Tuning a minibinder against a Mycetocola metallo-endopeptidase

The starting design is a 90-residue helical minibinder that rests its second, fourth and fifth helices against an ImmA/IrrE family metallo-endopeptidase from Mycetocola. All structures and binding changes here are computed by a model, not measured.

Target sequence: MYDPHAHATDMGVKIVHRPIGKETGLWVPRYNAIFLRPGMTARHERSVLAHEVAHATLKHSATSRREEAAADQLAAYKLIDHDRLVSAFKWSRHIPEVALELWVTDHILRTYLRSPKWQDHP

Starting binder: MKIWEEIKSLAEDPQEAIMLYEIYIIKEAKRQGKSVEEVTKELAKEDGPSKEEIKEMLETAKDYAQIFKDHPKYAKAYQAMIEVFKELLQ

Predicted complex (target, then binder):
């Protein structure tokens, strides 16, 4: 199971929980740090953190639609186990149920379903 | 054949359009038994995306090559697109 906190640690990226206005997470390249809004559920925070780690991995400045879309795709690729998704879909096609089963947000699951790996699968 | 224009009309935004176009290139290369380089060149010639659009396609392919770096098939495909888009921008 992908652990974005461990990944950030391996990269030397600091994680700081603090109020950040309307945002849930921020990649702040100048400080080599990720800021996270306090008080999210663990499931929501995991998806948010994976997205910010993706910005760090891709060395983004985090301001363009392209960079946001790429960060979502990398996060979804890391967070979703393809075989677990295939297995979950045997029991339910209801997005919220499957997203909960896979311990991701609905947004991350929808992102994966539009990805090249999902689009190319049998 | 104007696949790029069709994809732009169906996509929610320009980034989704580019992602879908590059997925289409990968699928089409597989379907035709051609290289990704060959299909990318053929489609760019036929569809005629603008220089600005090719620049965004290039940057997207760079991101996706990195996203899928541990998946040899997709990493190779996006690298091939990168080389073609660079040539088209010369």
């Amino acid at each position: 199971m992908y652990d974005p906190h461990a990944h950030a640690t391996d990269m030397g990226v600091k994680i700081v929980h603090r109020p950040i206005g309307k945002e849930t997470g921020l990649w702040v390249p100048r400080y080599n740090a990720i800021f996270l809004r306090p008080g999210m559920t663990a499931r929501h925070e995991r998806s948010v953190l994976a997205h910010e780690v993706a910005h760090a991995t891709l060395k983004h400045s985090a301001t363009s639609r392209r960079e946001e879309a790429a960060a979502d795709q990398l996060a979804a690729y890391k967070l979703i186990d393809h075989d677990r998704l295939v297995s979950a879909f045997k029991w339910s096609r209801h997005i919220p149920e499957v997203a909960l089963e896979l311990w991701v947000t609905d947004h991350i699951l929808r992102t994966y379903l539009r990805s090249p790996k999902w689009q190319d699968h049998p | 054949m104007k696949i790029w224009e069709e994809i732009k009309s169906l996509a929610e935004d320009p980034q989704e359009a580019i992602m879908l176009y590059e997925i289409y290139i990968i699928k089409e290369a597989k379907r035709q038994g051609k290289s990704v380089e060959e299909v990318t060149k053929e489609l760019a010639k036929e569809d005629g995306p603008s220089k600005e659009e090719i620049k965004e396609m290039l940057e997207t392919a760079k991101d996706y090559a990195q996203i899928f770096k541990d998946h040899p098939k997709y990493a190779k495909a996006y690298q091939a697109m990168i080389e073609v888009f660079k040539e088209l921008l010369q």

The binder's fourth helix lies along a helical face of the target that includes Arg66, Ala70, Leu74 and Tyr77. Its second and fifth helices meet the target's Arg114 to Asp120 stretch. Each mutant alters the binder, building on the best design so far.

Lys73Gln replaces a fifth-helix lysine that forms a salt bridge with the target's Asp120. On this prediction, binding would be about the same. Glutamine finds no lasting contact, suggesting that the bridge is worth little, and the lysine stays.

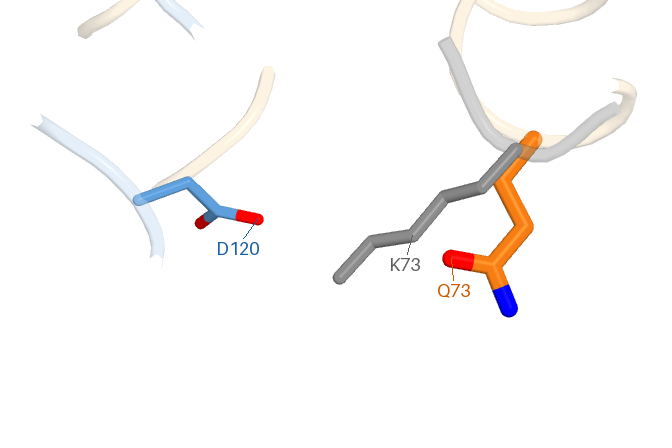
Lys73Gln beside target Asp120, with the old side chain in gray, the new one in orange and the target in blue. Each close-up shows one of several predicted models, with close polar atoms joined by dashes; the text follows the consensus of the predictions, so the two can differ.

Tyr78Arg changes a fifth-helix tyrosine that grazes the target's Pro116. Predicted affinity goes down. The model cannot place this mutant reliably, so contacts offer no explanation, though the ring may support the binder's own fold.

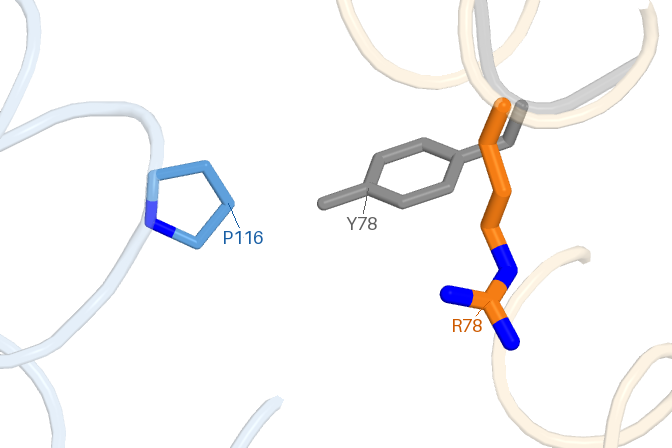
Tyr78Arg laid onto the earlier design's pose, near target Pro116.

Lys30Arg swaps a second-helix lysine that only just reaches the target's Asp120. Modelled binding comes out stronger than for the starting design. Arginine forms a salt bridge with that aspartate, while binder Lys73 loses its own. The longer reach and broader charged tip probably suit the gap, and the mutation is kept.

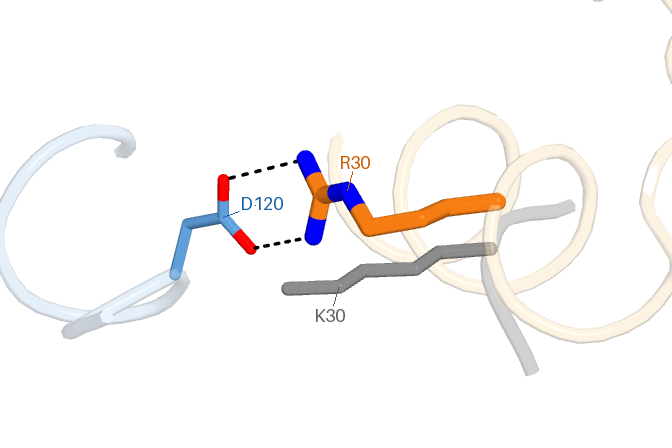
Lys30Arg with target Asp120.

Phe68Val replaces a fourth-helix ring that lies against the target's Tyr77 and Pro116. On this prediction, binding would be much weaker. No dependable bound arrangement emerges. Valine is plausibly too short to span these two parts of the target.

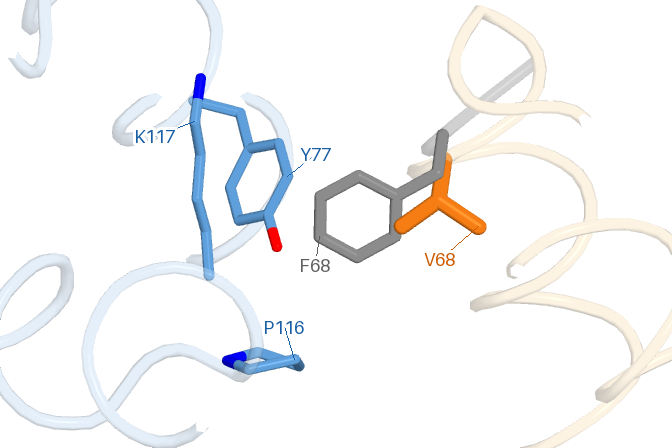
Phe68Val with target Tyr77, Pro116 and Lys117.

Glu37Lys/His71Val changes a third-helix glutamate with no lasting target contact and a loop histidine that brushes the target's Tyr77. Under this pair, computed affinity goes up, and both are carried forward. Lys37 still has no steady partner and Val71 only skims the tyrosine, so the contacts do not explain the gain, and neither mutation can take sole credit.

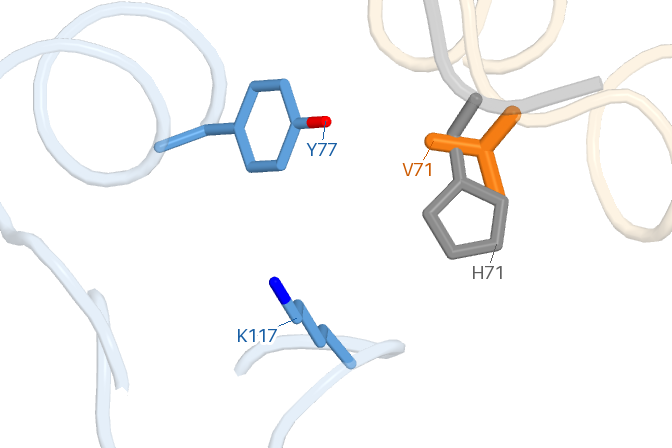
His71Val with target Tyr77 and Lys117.

Ile23Asn alters a second-helix isoleucine nestled against the target's Pro116 and Asp120. Predicted binding comes out far weaker than for the best design so far. Asparagine keeps only the proline contact, and its polar amide is probably a poor partner for that nonpolar ring.

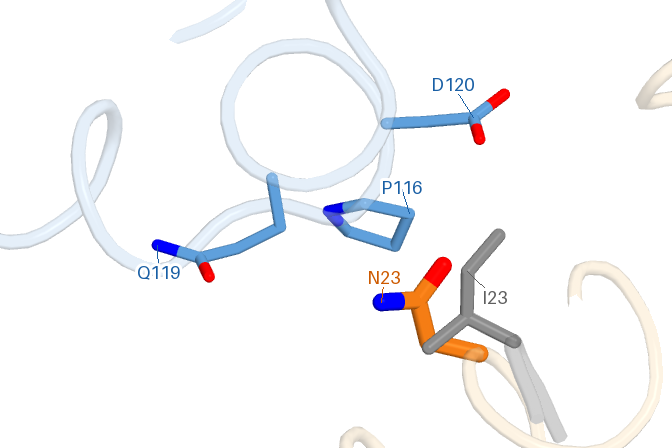
Ile23Asn with target Pro116, Gln119 and Asp120.

Ile23Met puts a flexible, nonpolar side chain in the same spot by the target's Pro116 and Asp120. The model expects this to make binding much weaker. Methionine also holds only the proline, and binder Lys27 loses its hydrogen bond to the backbone of target Gln119. Being nonpolar is apparently not enough, and shape seems to matter too.

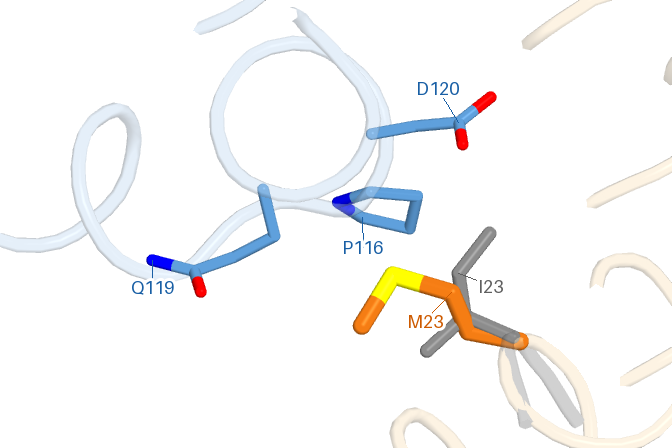
Ile23Met with target Pro116, Gln119 and Asp120.

Ile67Val trims one carbon from a fourth-helix residue touching the target's Leu74 and Tyr77. Predicted affinity drops sharply. Valine still meets the leucine but no longer the tyrosine, so the extra carbon likely helps fill this hydrophobic patch.

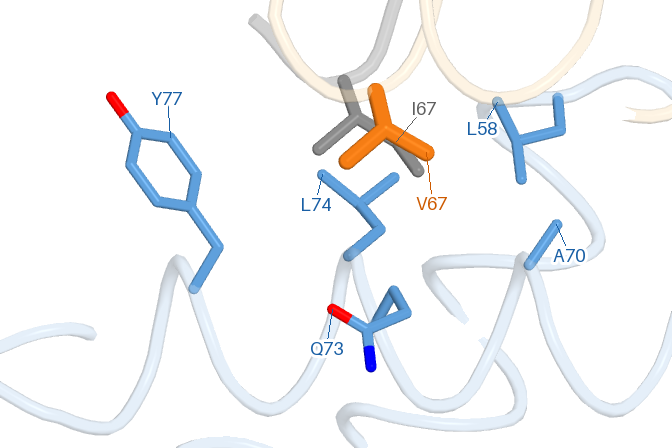
Ile67Val with target Leu58, Ala70, Gln73, Leu74 and Tyr77.

Ile23Phe/Tyr78Trp enlarges both the isoleucine on the target's Pro116 and Asp120 and the tyrosine at the edge of that proline. Computed binding comes out far weaker than for the best design so far. The mutant's position on the target is uncertain. Crowding is plausible, but either mutation could be responsible.

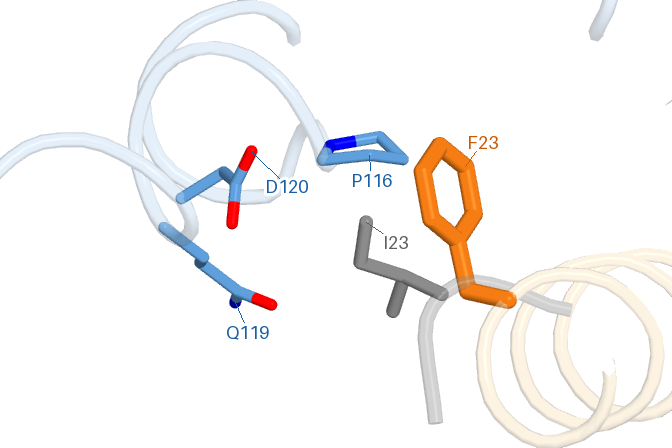
Ile23Phe with target Pro116, Gln119 and Asp120.

Phe68Tyr adds a hydroxyl to the ring resting on the target's Tyr77 and Pro116. On this prediction, binding would be stronger. Tyrosine preserves those contacts, leans on the target's Lys117 and hydrogen-bonds to its backbone. The benefit probably comes from adding a polar anchor without giving up the ring's packing. This becomes the best design so far.

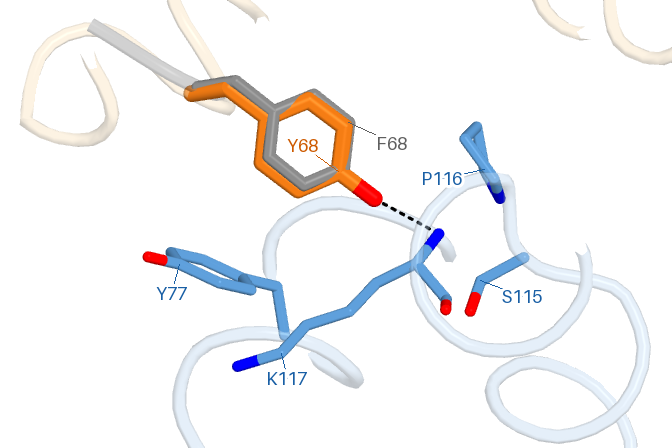
Phe68Tyr with target Tyr77, Ser115, Pro116 and Lys117.

Met19Asp/Ile23Leu changes two second-helix residues that sit on the target's Pro116, the isoleucine also touching its Gln119 and Asp120. Modelled affinity falls steeply. Asp19 leaves the proline and merely grazes target Ala69, while Leu23 loses target Asp120. The salt bridges from binder Glu12 and Glu16 to target Arg114 also disappear. Poorer packing may contribute, but this mutant cannot divide the blame.

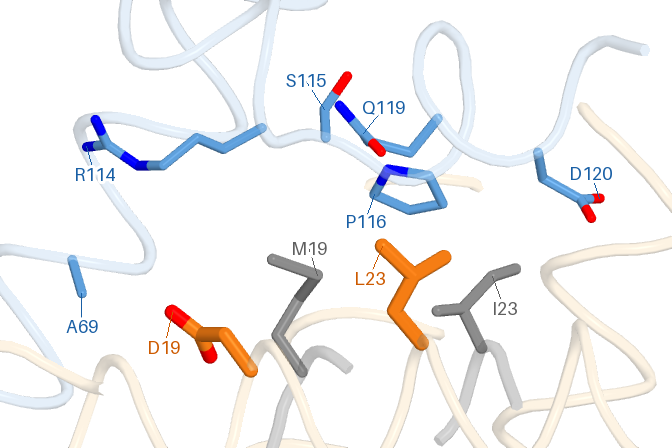
Met19Asp/Ile23Leu with target Ala69, Arg114, Ser115, Pro116, Gln119 and Asp120.

Lys27Leu replaces the second-helix lysine that hydrogen-bonds to the backbone of the target's Gln119. Predicted binding comes out far weaker than for the best design so far. Leucine makes only glancing contact with target Asp120. Its side chain cannot donate a hydrogen bond, a loss that new polar contacts from binder Lys73 apparently fail to offset.

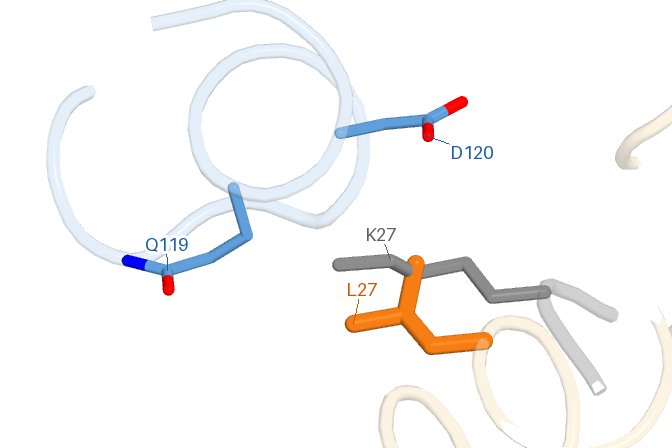
Lys27Leu with target Gln119 and Asp120.

Glu6Tyr/Glu12Gly changes a first-helix glutamate with no regular target partner and a loop glutamate paired with the target's Arg114. The model expects this to make binding weaker. Neither new residue holds on to the target. The missing salt bridge or a floppier loop could be the cause, though an effect of Tyr6 cannot be excluded.

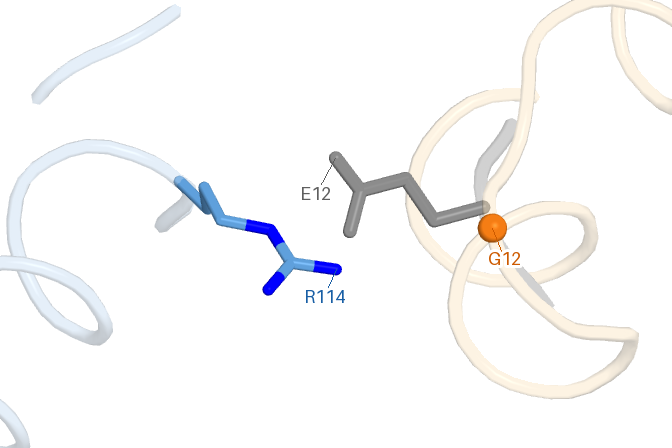
Glu12Gly with target Arg114.

Val71Phe puts a ring at the loop position that skims the target's Tyr77. Computed affinity goes down a long way. Phenylalanine still hardly touches the tyrosine, and binder Ile67 loses its contact with it. The bulk may disturb neighboring packing while adding little of its own.

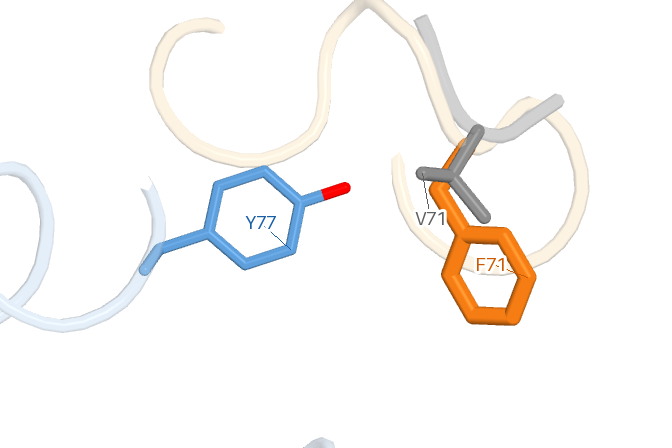
Val71Phe with target Tyr77.

Met19Asp, now on its own, replaces the methionine lying on the target's Pro116. Predicted binding comes out weaker than for the best design so far. Aspartate again just brushes target Ala69, and the bridges to target Arg114 again vanish. A short, charged side chain seems ill suited to covering proline. The larger loss for Met19Asp/Ile23Leu suggests that leucine carries an additional cost there.

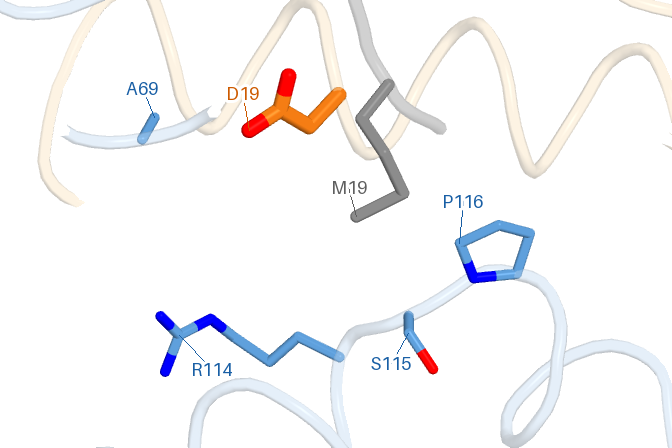
Met19Asp with target Ala69, Arg114, Ser115 and Pro116.

Gln15Leu changes a second-helix glutamine touching the target's Arg65, Arg66 and Ala69. On this prediction, binding would be stronger, and the mutation is kept. Leucine settles on target Arg66 alone, while binder Thr60 gains a hydrogen bond to that arginine and binder Met19 reaches target Gln119. Leucine may suit the arginine's nonpolar stem, and it may also steady the helix.

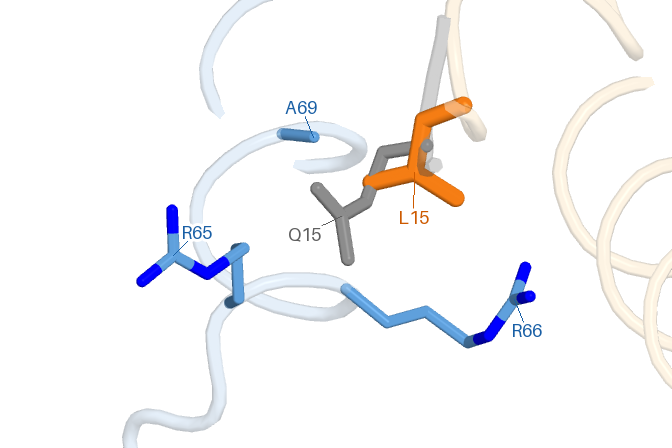
Gln15Leu with target Arg65, Arg66 and Ala69.

Ile23Phe, this time alone, replaces the isoleucine set against the target's Pro116, Gln119 and Asp120. Modelled affinity falls sharply. The ring touches the same residues, but binder Met19 loses target Arg114, Ser115 and Gln119. The larger side chain probably spoils its neighbor's fit.

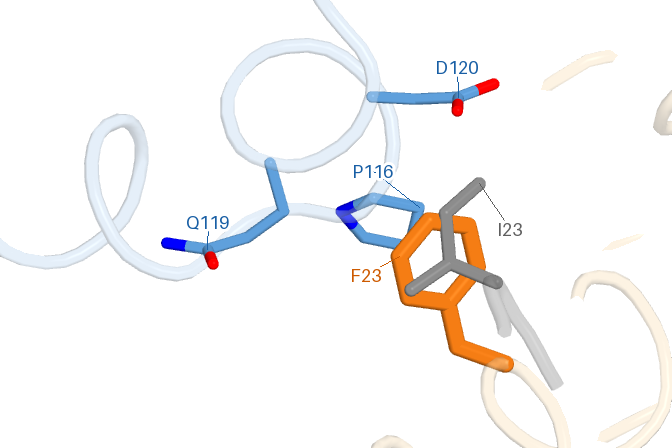
Ile23Phe with target Pro116, Gln119 and Asp120.

Tyr74Asn shortens a fifth-helix residue that lies against the target's Lys117 and Asp120 and hydrogen-bonds to the latter. Predicted binding comes out far weaker than for the best design so far. The model finds no convincing placement. Asparagine can form hydrogen bonds, but likely lacks the reach and flat surface of tyrosine.

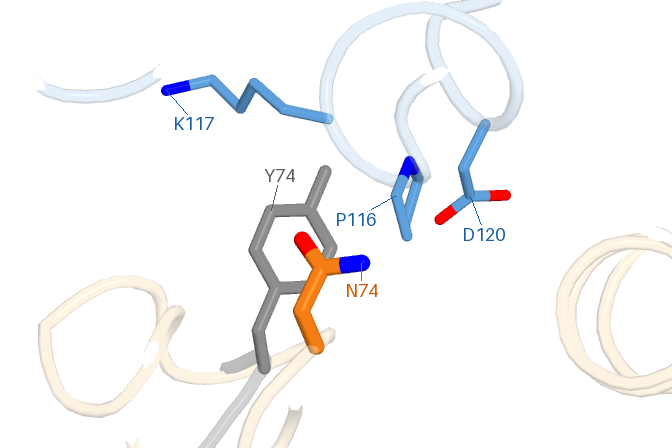
Tyr74Asn with target Pro116, Lys117 and Asp120.

The best design overall is Gln15Leu/Lys30Arg/Glu37Lys/Phe68Tyr/His71Val. It is predicted to bind far more strongly than the starting design, with a confidently modelled interface.

Final binder: MKIWEEIKSLAEDPLEAIMLYEIYIIKEARRQGKSVKEVTKELAKEDGPSKEEIKEMLETAKDYAQIYKDVPKYAKAYQAMIEVFKELLQ

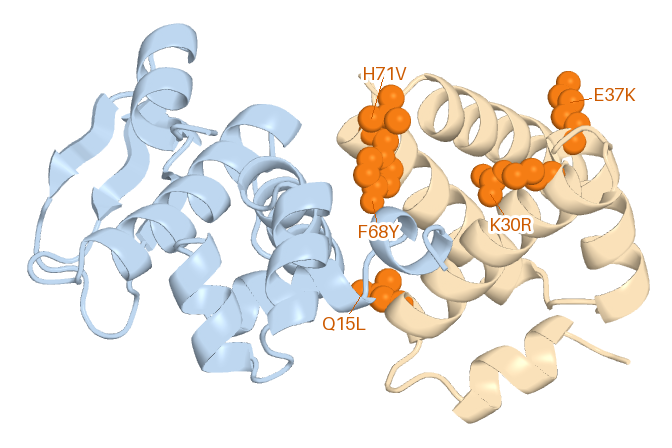
The whole final complex, with the target in pale blue, the binder in pale orange and the side chains that differ from the start as orange spheres.

The predictions favor a binder that fits closely around the target's Pro116 and Tyr77. On the binder, that means isoleucine at 23 and 67, a long nonpolar side chain such as methionine at 19, and an aromatic ring at 68, preferably tyrosine for its bond to the target's backbone. Around this core, they favor binder Lys27 reaching the backbone of target Gln119, binder Arg30 and Tyr74 engaging target Asp120, and binder Leu15 against target Arg66. The binder's Lys37 and Val71 are supported only as a pair.

The same predictions argue against shrinking binder positions 67, 68 or 74, placing aspartate at 19 or arginine at 78, removing the hydrogen bond donor at 27, or putting phenylalanine at 71. Position 23 looks especially particular about shape, since polar, flexible and aromatic replacements for its isoleucine all bring large losses in predicted binding.